Client: My target is an MbnP-like copper-binding protein from a Flavobacteriales bacterium: MNSKNLLLLASMAIAITACKKDDDPAPTPAPAGNNTATVKMAFTFMNGTAPFDMNASYQDGAGHAFRFSGLKFYVSDIHLTDDGGATVGEFHDTYLLVDAGGTNDFTLGAISAAHIHEAHFALGLESAVNHADPLAAEYPLNVPDMHWSWNPTAGYKFLLIEGKVDGNSDGDYDDAEDLDVQYHCATDAMFRETHEHIHADADAGTTVTLQAKVDVGVIISGLDLLANPTAHGGGANNALAMDSLVTAIDEM

My starting design is a 67-residue minibinder: DKEEKKRRVEEVGRYYMARKNAAPDGSLSDEDKAEINRLLFELMDAIFAGDDAAVERIKAELDAILR

Co-folded model of the target and the binder:
């Protein structure tokens, strides 16, 4: 009765042992087989057409100068489709922590050779993962900055924006009018599903990298960081930031 | 000032979490637990805003749930 199920369980057990960490030193990818390709995903932080610079000032939605000190978000529930919408890759147990201060070149795994037309993914973490214990989790779900150690039941920060807003717009962040900014977007209601038109050929025996950009100006374009310098949890300003993040991610 | 506010959030947060964790089994509904978490988020925002009136109001709401 269950011999088909036992065979499926053995196959899934092999998949279950796959490493899901994405910010450790990348494991050496298994060589692509004769009929498979290795798929990677990379995120490049930009402002419009210019590279992101952590030391630069950017404008919020109300025209206030803002300098980032931290920008991080989770990408999850990744799957890839061809031009006809057929699934050509699935990475549902892979979690990425995209970090503007770090390296964002992630190995997803191997797929059968295919043309990739779209990448589908979530921003944040599904409810079951969001409410699991971070202290028992593996990287990147154990990063202290991305949850509250004093309240593990609050779930994860799906999006972290930190920095200073320049209260007098003089480009000097030392003034008494400058405010610390903390947007820690959390709760299940902040979860976002999206897709990006990212064309790539996953040719047999090759490694292909899906190239996405993240426009930091778009992320803050709906916000008034001087009037609302903090937003913890899933309030209206958190939702604005999450929706702007959806818009900020695009194909390179 | 930012580090002092962060320390204040962690201190008061640990205090209320300890009271929540010390509550007898079944004395807090799932709705109560969700409201405690919502109020703790509002408390963080109030502390960072320096809104002492909101801090005291939110602490009173937490105290009412936790008795």
């Amino acid at each position: 009765m269950n011999s088909k199920n036992l065979l499926l369980l053995a196959s899934m057990a092999i998949a279950i042992t796959a490493c899901k960490k994405d910010d450790d030193p990348a494991p050496t990818p298994a060589p692509a087989g004769n009929n498979t390709a290795t798929v990677k995903m990379a995120f490049t932080f930009m402002n419009g057409t210019a590279p992101f610079d952590m030391n630069a000032s950017y404008q919020d939605g109300a025209g206030h100068a803002f300098r980032f000190s931290g920008l991080k978000f989770y990408v999850s529930d990744i799957h890839l489709t061809d031009d006809g919408g057929a699934t050509v890759g699935e990475f549902h147990d892979t979690y990425l922590l995209v970090d503007a201060g770090g390296t964002n070149d992630f190995t997803l795994g191997a797929i059968s050779a295919a043309h990739i037309h779209e990448a589908h993914f979530a921003l944040g973490l599904e409810s079951a993962v969001n409410h699991a214990d971070p202290l028992a989790a593996e990287y990147p779900l154990n990063v202290p900055d991305m949850h509250w150690s004093w309240n593990p039941t609050a779930g994860y920060k799906f999006l972290l924006i930190e920095g200073k807003v320049d209260g007098n717009s003089d480009g000097d962040y030392d003034d008494a009018e400058d405010l610390d900014v903390q947007y820690h977007c959390a709760t299940d209601a902040m979860f976002r599903e999206t897709h990006e038109h990212i064309h790539a050929d996953a040719d047999a025996g090759t490694t292909v990298t899906l190239q996405a950009k993240v426009d930091v100006g778009v992320i803050i374009s709906g916000l008034d960081l001087l009037a609302n310098p903090t937003a913890h949890g899933g309030g209206a300003n958190n939702a604005l930031a999450m929706d702007s993040l959806v818009t900020a991610i695009d194909e390179m | 000032d930012k580090e002092e506010k962060k320390r204040r959030v962690e201190e008061v947060g640990r205090y209320y979490m300890a009271r929540k964790n010390a509550a007898p089994d079944g004395s807090l509904s799932d709705e109560d637990k969700a409201e405690i978490n919502r109020l703790l988020f509002e408390l963080m925002d109030a502390i960072f805003a320096g809104d002492d009136a909101a801090v005291e109001r939110i602490k009173a709401e937490l105290d009412a749930i936790l008795r």

How does it sit?

Consultant: All structures and binding effects here are computed, not measured. The binder's first helix lays Val9, Glu10, Arg14 and Met17 against target loop residue Trp150. Its second helix also covers Trp150, and gathers Phe41, Met44, Asp45 and Phe48 around target strand residue His232. Any residue numbered above 67 is the target's.

Client: Binder Asn37 hydrogen-bonds to target Asn151, and Phe48 rests against Gln182, Thr230 and His232. Could Asn37 to Leu with Phe48 to Arg boost affinity?

Consultant: No, predicted binding falls sharply. The binder shifts, Leu37 meets Thr187, and Arg48 hydrogen-bonds to His232. Lost packing on target Trp148 and Trp150 may contribute, but either replacement could be responsible.

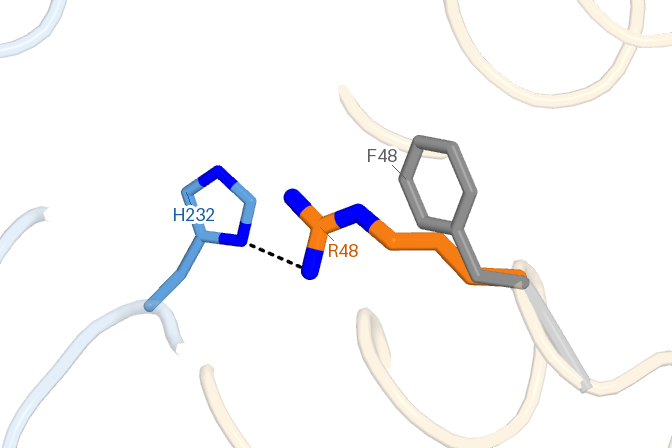
Phe48 to Arg near target His232, with the old binder laid onto the new pose (old side chain gray, new orange, target blue). In every panel, a dashed line is a polar contact in that particular model; the description keeps to bonds found in a majority of the models.

Client: What happens with Phe48 to Arg alone, giving up that ring's packing?

Consultant: Predicted binding gets much weaker, and no reliable pose emerges. This design seems to depend on the ring covering the target's strands.

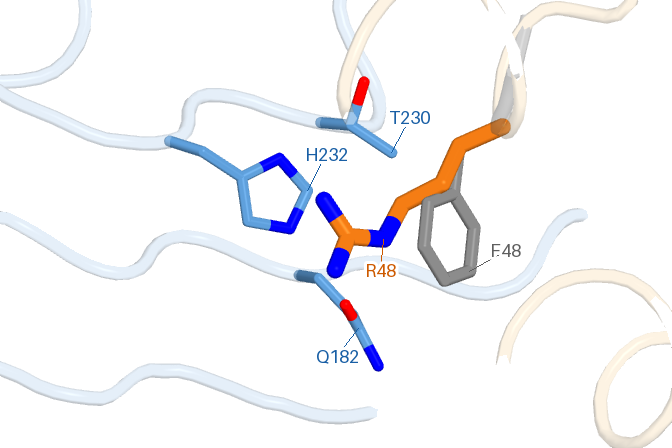
Phe48 to Arg, laid onto the earlier pose beside target Gln182, Thr230 and His232.

Client: Binder Met44 lies against Trp148, Trp150 and His232. Does Met44 to Phe hold more tightly, with Asn37 to Glu at the Asn151 contact?

Consultant: Seemingly not; its modelled grip loosens greatly. Phe44 misses Trp148, Glu37 only grazes Ala154, and binder Val9 and Leu40 leave Trp150. A rigid ring may fit poorly, though the lost hydrogen bond could also matter.

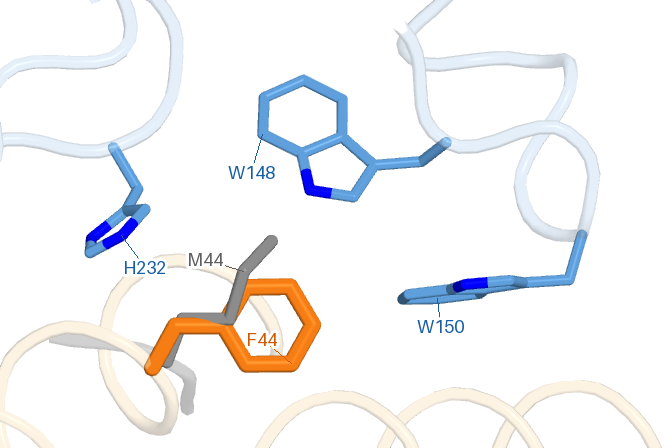
Met44 to Phe among target Trp148, Trp150 and His232.

Client: Binder Asp45 hydrogen-bonds to His232's side chain and backbone. Could Asp45 to Glu help, with Met44 to Leu beside the tryptophans?

Consultant: No, expected binding drops steeply, with no dependable pose to inspect. Glutamate's extra carbon might misplace those bonds, or branched leucine might fit badly.

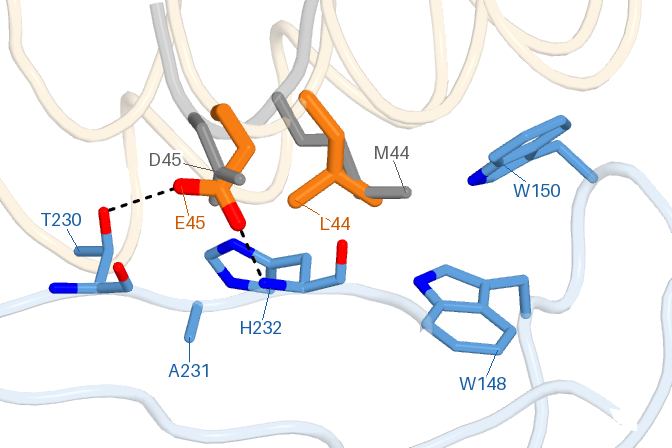
Asp45 to Glu and Met44 to Leu near target Trp148, Trp150 and His232.

Client: What if we go with Phe48 to Val, against Gln182, Thr230 and His232?

Consultant: Computed binding gets far weaker. Val48 keeps Gln182 and Thr230 but loses His232, and new salt bridges from the first helix don't compensate. Being hydrophobic is apparently insufficient without reach.

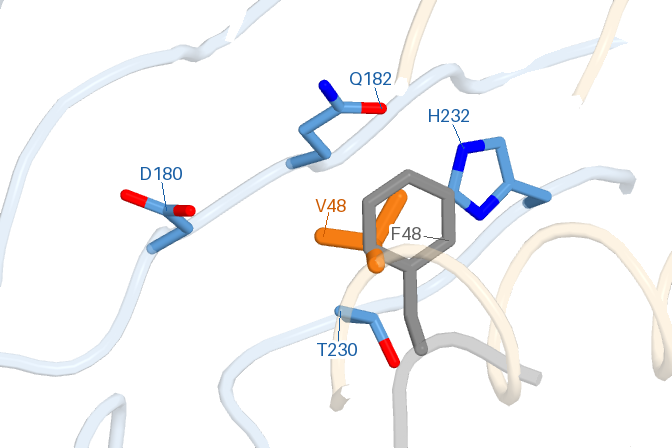
Phe48 to Val beside target Gln182, Thr230 and His232.

Client: Lys2, in the binder's first helix, leans on target Asp180. Does the Lys2 to Arg candidate hold tighter?

Consultant: Seemingly not; its predicted grip stays similar. Arg2 forms a salt bridge with Glu162 instead, perhaps an even trade.

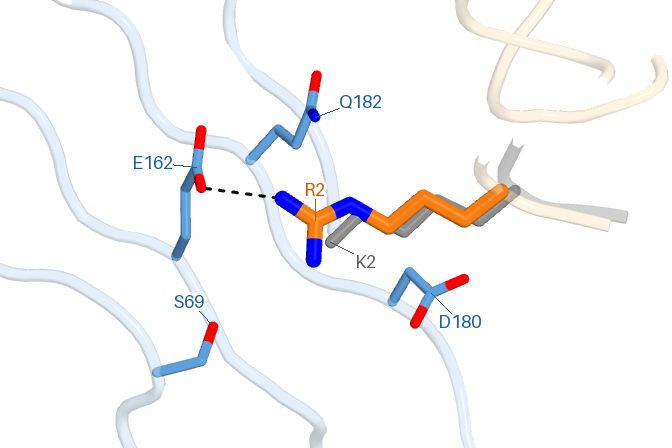
Lys2 to Arg near target Glu162 and Asp180.

Client: Binder Arg14 touches Trp150. Could Arg14 to Ala boost binding, with Phe48 to Gln at the strand patch?

Consultant: No, a large loss is predicted, and the pose is uncertain. Removing packing from both helices at once may be too costly.

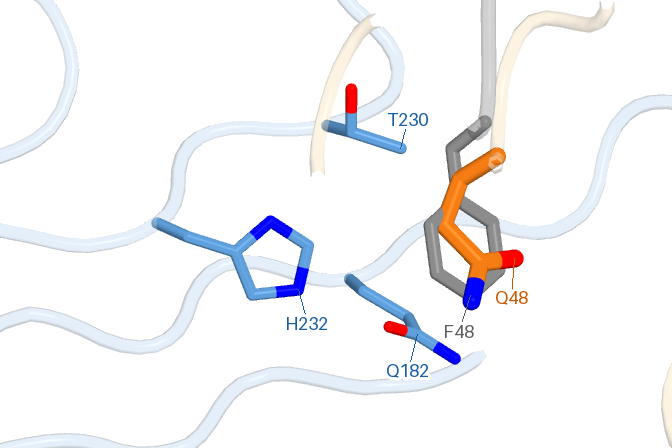
Phe48 to Gln beside target Gln182, Thr230 and His232.

Client: Binder Gly13 just brushes Trp150, while Phe41 nestles among Trp148, Ala154, His232 and Gly233. What happens with Gly13 to Leu and Phe41 to Arg?

Consultant: Modelled binding gets much weaker. The binder sits differently, with Leu13 on Pro144 and Ser149, and Arg41 pairing with Asp133 and touching Leu135. Charge in an aromatic site, or bulk near Trp150, could dislodge it.

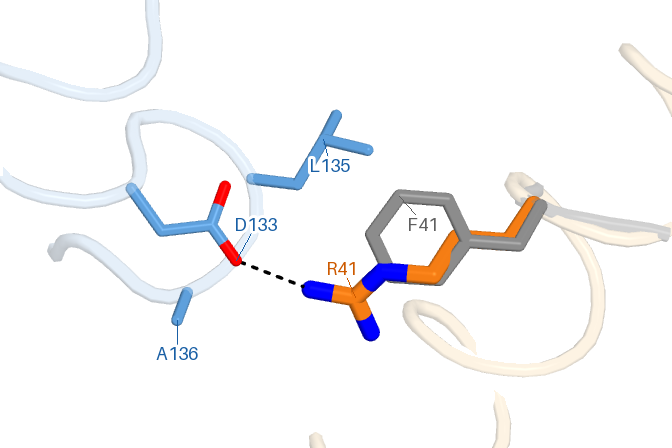
Phe41 to Arg near target Asp133 and Leu135, with the old binder laid onto the new pose.

Client: Back at the Asp180 contact, does Lys2 to Leu hold more tightly?

Consultant: Seemingly yes; predicted binding improves, making this the running best. Leu2 still touches Asp180, and binder Asn37 gains a hydrogen bond to Thr153's backbone. The local contacts don't explain why leucine helps.

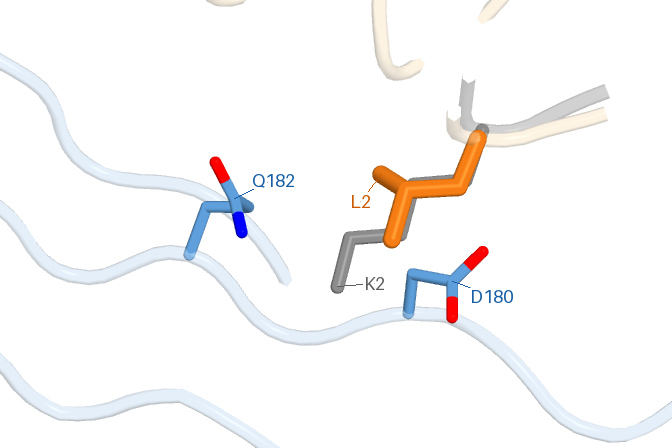
Lys2 to Leu beside target Asp180 and Gln182.

Client: Keeping Leu2, could Leu40 to Ala, Phe41 to Leu and Asp45 to Glu raise affinity? Leu40 covers Trp150, Phe41 spans Trp148 and His232, and Asp45 bonds to Thr230 and His232.

Consultant: No, computed binding falls heavily. Ala40 hardly reaches Trp150, Leu41 keeps only Trp148, and Glu45 touches His232 without hydrogen bonds. Each loss plausibly contributes.

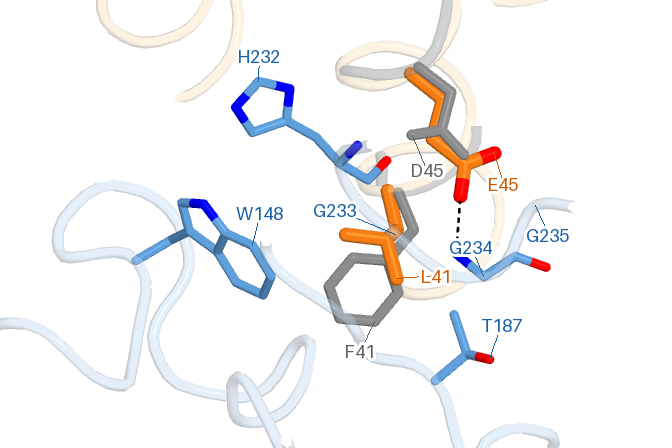
Asp45 to Glu and Phe41 to Leu near target Trp148 and His232, with the old binder laid onto the new pose.

Client: Binder Met17 touches Trp150 and Asn151, and Met44 both tryptophans and His232. What happens with Met17 to Val and Met44 to Glu?

Consultant: Predicted binding improves, and both join the running best. Neither touches Trp150 now, but Val17 keeps Asn151 and Glu44 hydrogen-bonds to Trp148 and His232. Their ring NH groups can donate to a carboxylate, a plausible benefit, though Val17's share is unknown.

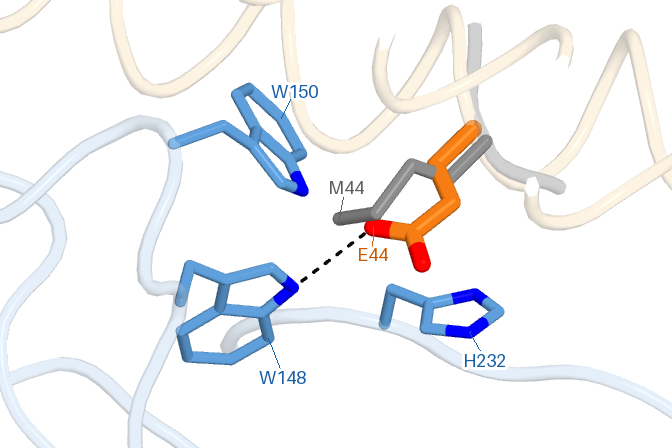
Met44 to Glu among target Trp148, Trp150 and His232.

Client: Binder Asn37 now bonds to Asn151 and Thr153. Does Asn37 to Leu grip more firmly?

Consultant: Seemingly not; the modelled grip is similar, so Asn37 stays. Leu37 settles against Ala154, and nonpolar packing may offset the lost bonds.

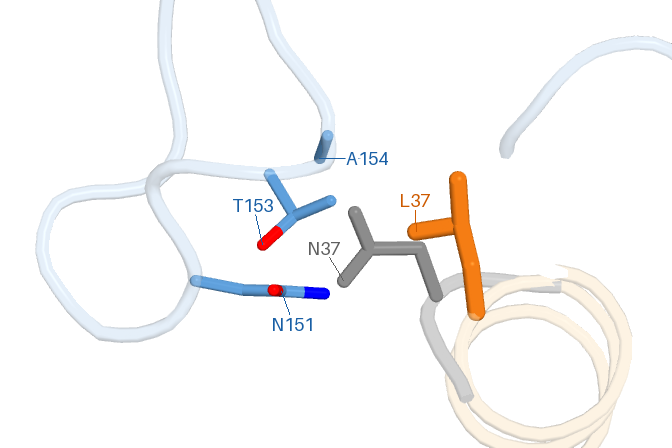
Asn37 to Leu beside target Asn151, Thr153 and Ala154.

Client: Could Ala23 to Arg, Asn37 to Leu and Phe48 to Arg boost binding? Loop residue Ala23 has no lasting target contact; Asn37 holds those bonds, and Phe48 covers the strands.

Consultant: No, expected binding stays level, and none is kept. Arg23 remains unengaged, Leu37 meets Ala154, and Arg48 hydrogen-bonds to Gln182 while touching His232. Arg48 may be tolerated now because Glu44 helps secure His232, though other positions have changed too.

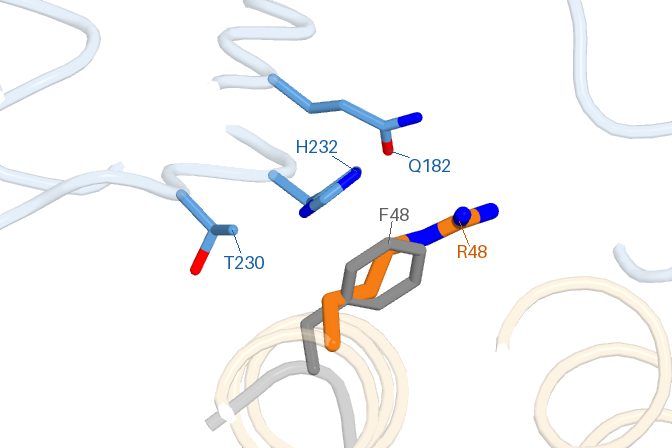
Phe48 to Arg beside target Gln182, Thr230 and His232.

Client: What happens with Asp25 to Pro, another binder loop position without a steady partner?

Consultant: Nothing really; predicted binding is roughly unchanged, so Asp25 stays. Proline finds no partner either, and stiffening this loop apparently offers little.

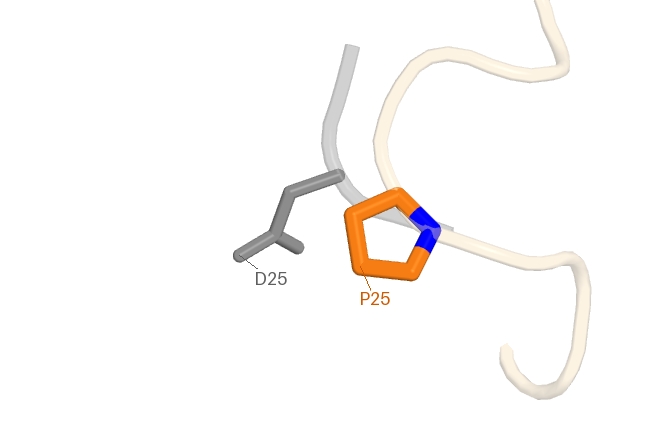
Asp25 to Pro, with no target residue close enough to draw.

Client: Binder Ala49, in the second helix, lacks a stable contact. Does Ala49 to Gln hold tighter, with Asn37 to Leu at Asn151 and Thr153, and Phe48 to Arg on the strands?

Consultant: Seemingly yes; its computed grip beats the running best. Leu37 meets Ala154, Arg48 bonds to Gln182, and Gln49 lies against Pro229 and hydrogen-bonds to Thr230. Binder Asp45 also gains a bond to Ala231's backbone. Gln49's reach probably helps, since the other two replacements gave no gain alongside Arg23, but it never appears alone.

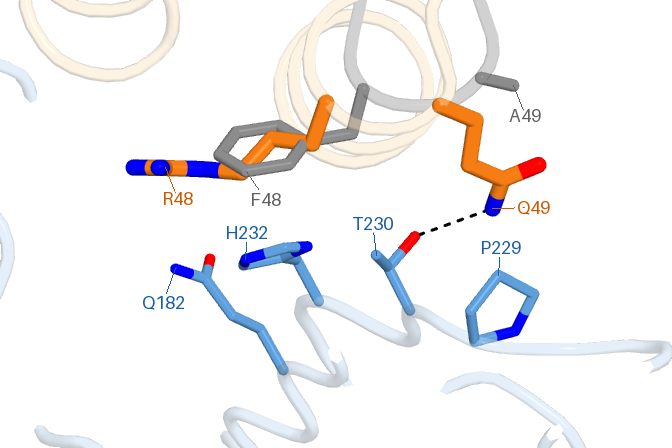
Phe48 to Arg and Ala49 to Gln near target Gln182, Pro229, Thr230 and His232.

Client: Which design comes out best overall?

Consultant: That candidate, predicted to bind far better than the start. It carries Leu2, Val17, Leu37, Glu44, Arg48 and Gln49: DLEEKKRRVEEVGRYYVARKNAAPDGSLSDEDKAEILRLLFELEDAIRQGDDAAVERIKAELDAILR

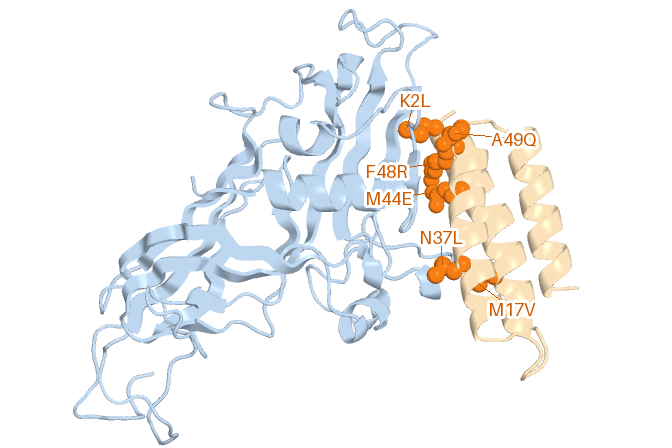
The final complex, target pale blue and binder pale orange, with side chains that differ from the start as orange spheres.

Client: So what does this target want from a binder?

Consultant: The predictions favor packing around target Trp150 from binder Val9, Glu10, Arg14 and Leu40, and an aromatic Phe41 against Trp148 and His232. Beside that core they favor hydrogen bonding: Glu44 to Trp148 and His232, the short Asp45 to Thr230 through His232, and Gln49 to Thr230. Leucine is preferred at binder position 2, while position 37 accepts asparagine or leucine.

Position 48 seems to need a large side chain: phenylalanine in the starting setting, with arginine accepted in the later designs containing Glu44. The predictions discourage valine there. They also disfavor combinations that remove Phe41, lengthen Asp45, trim Arg14 or Leu40, or put leucine or phenylalanine at 44, although those individual costs remain unseparated.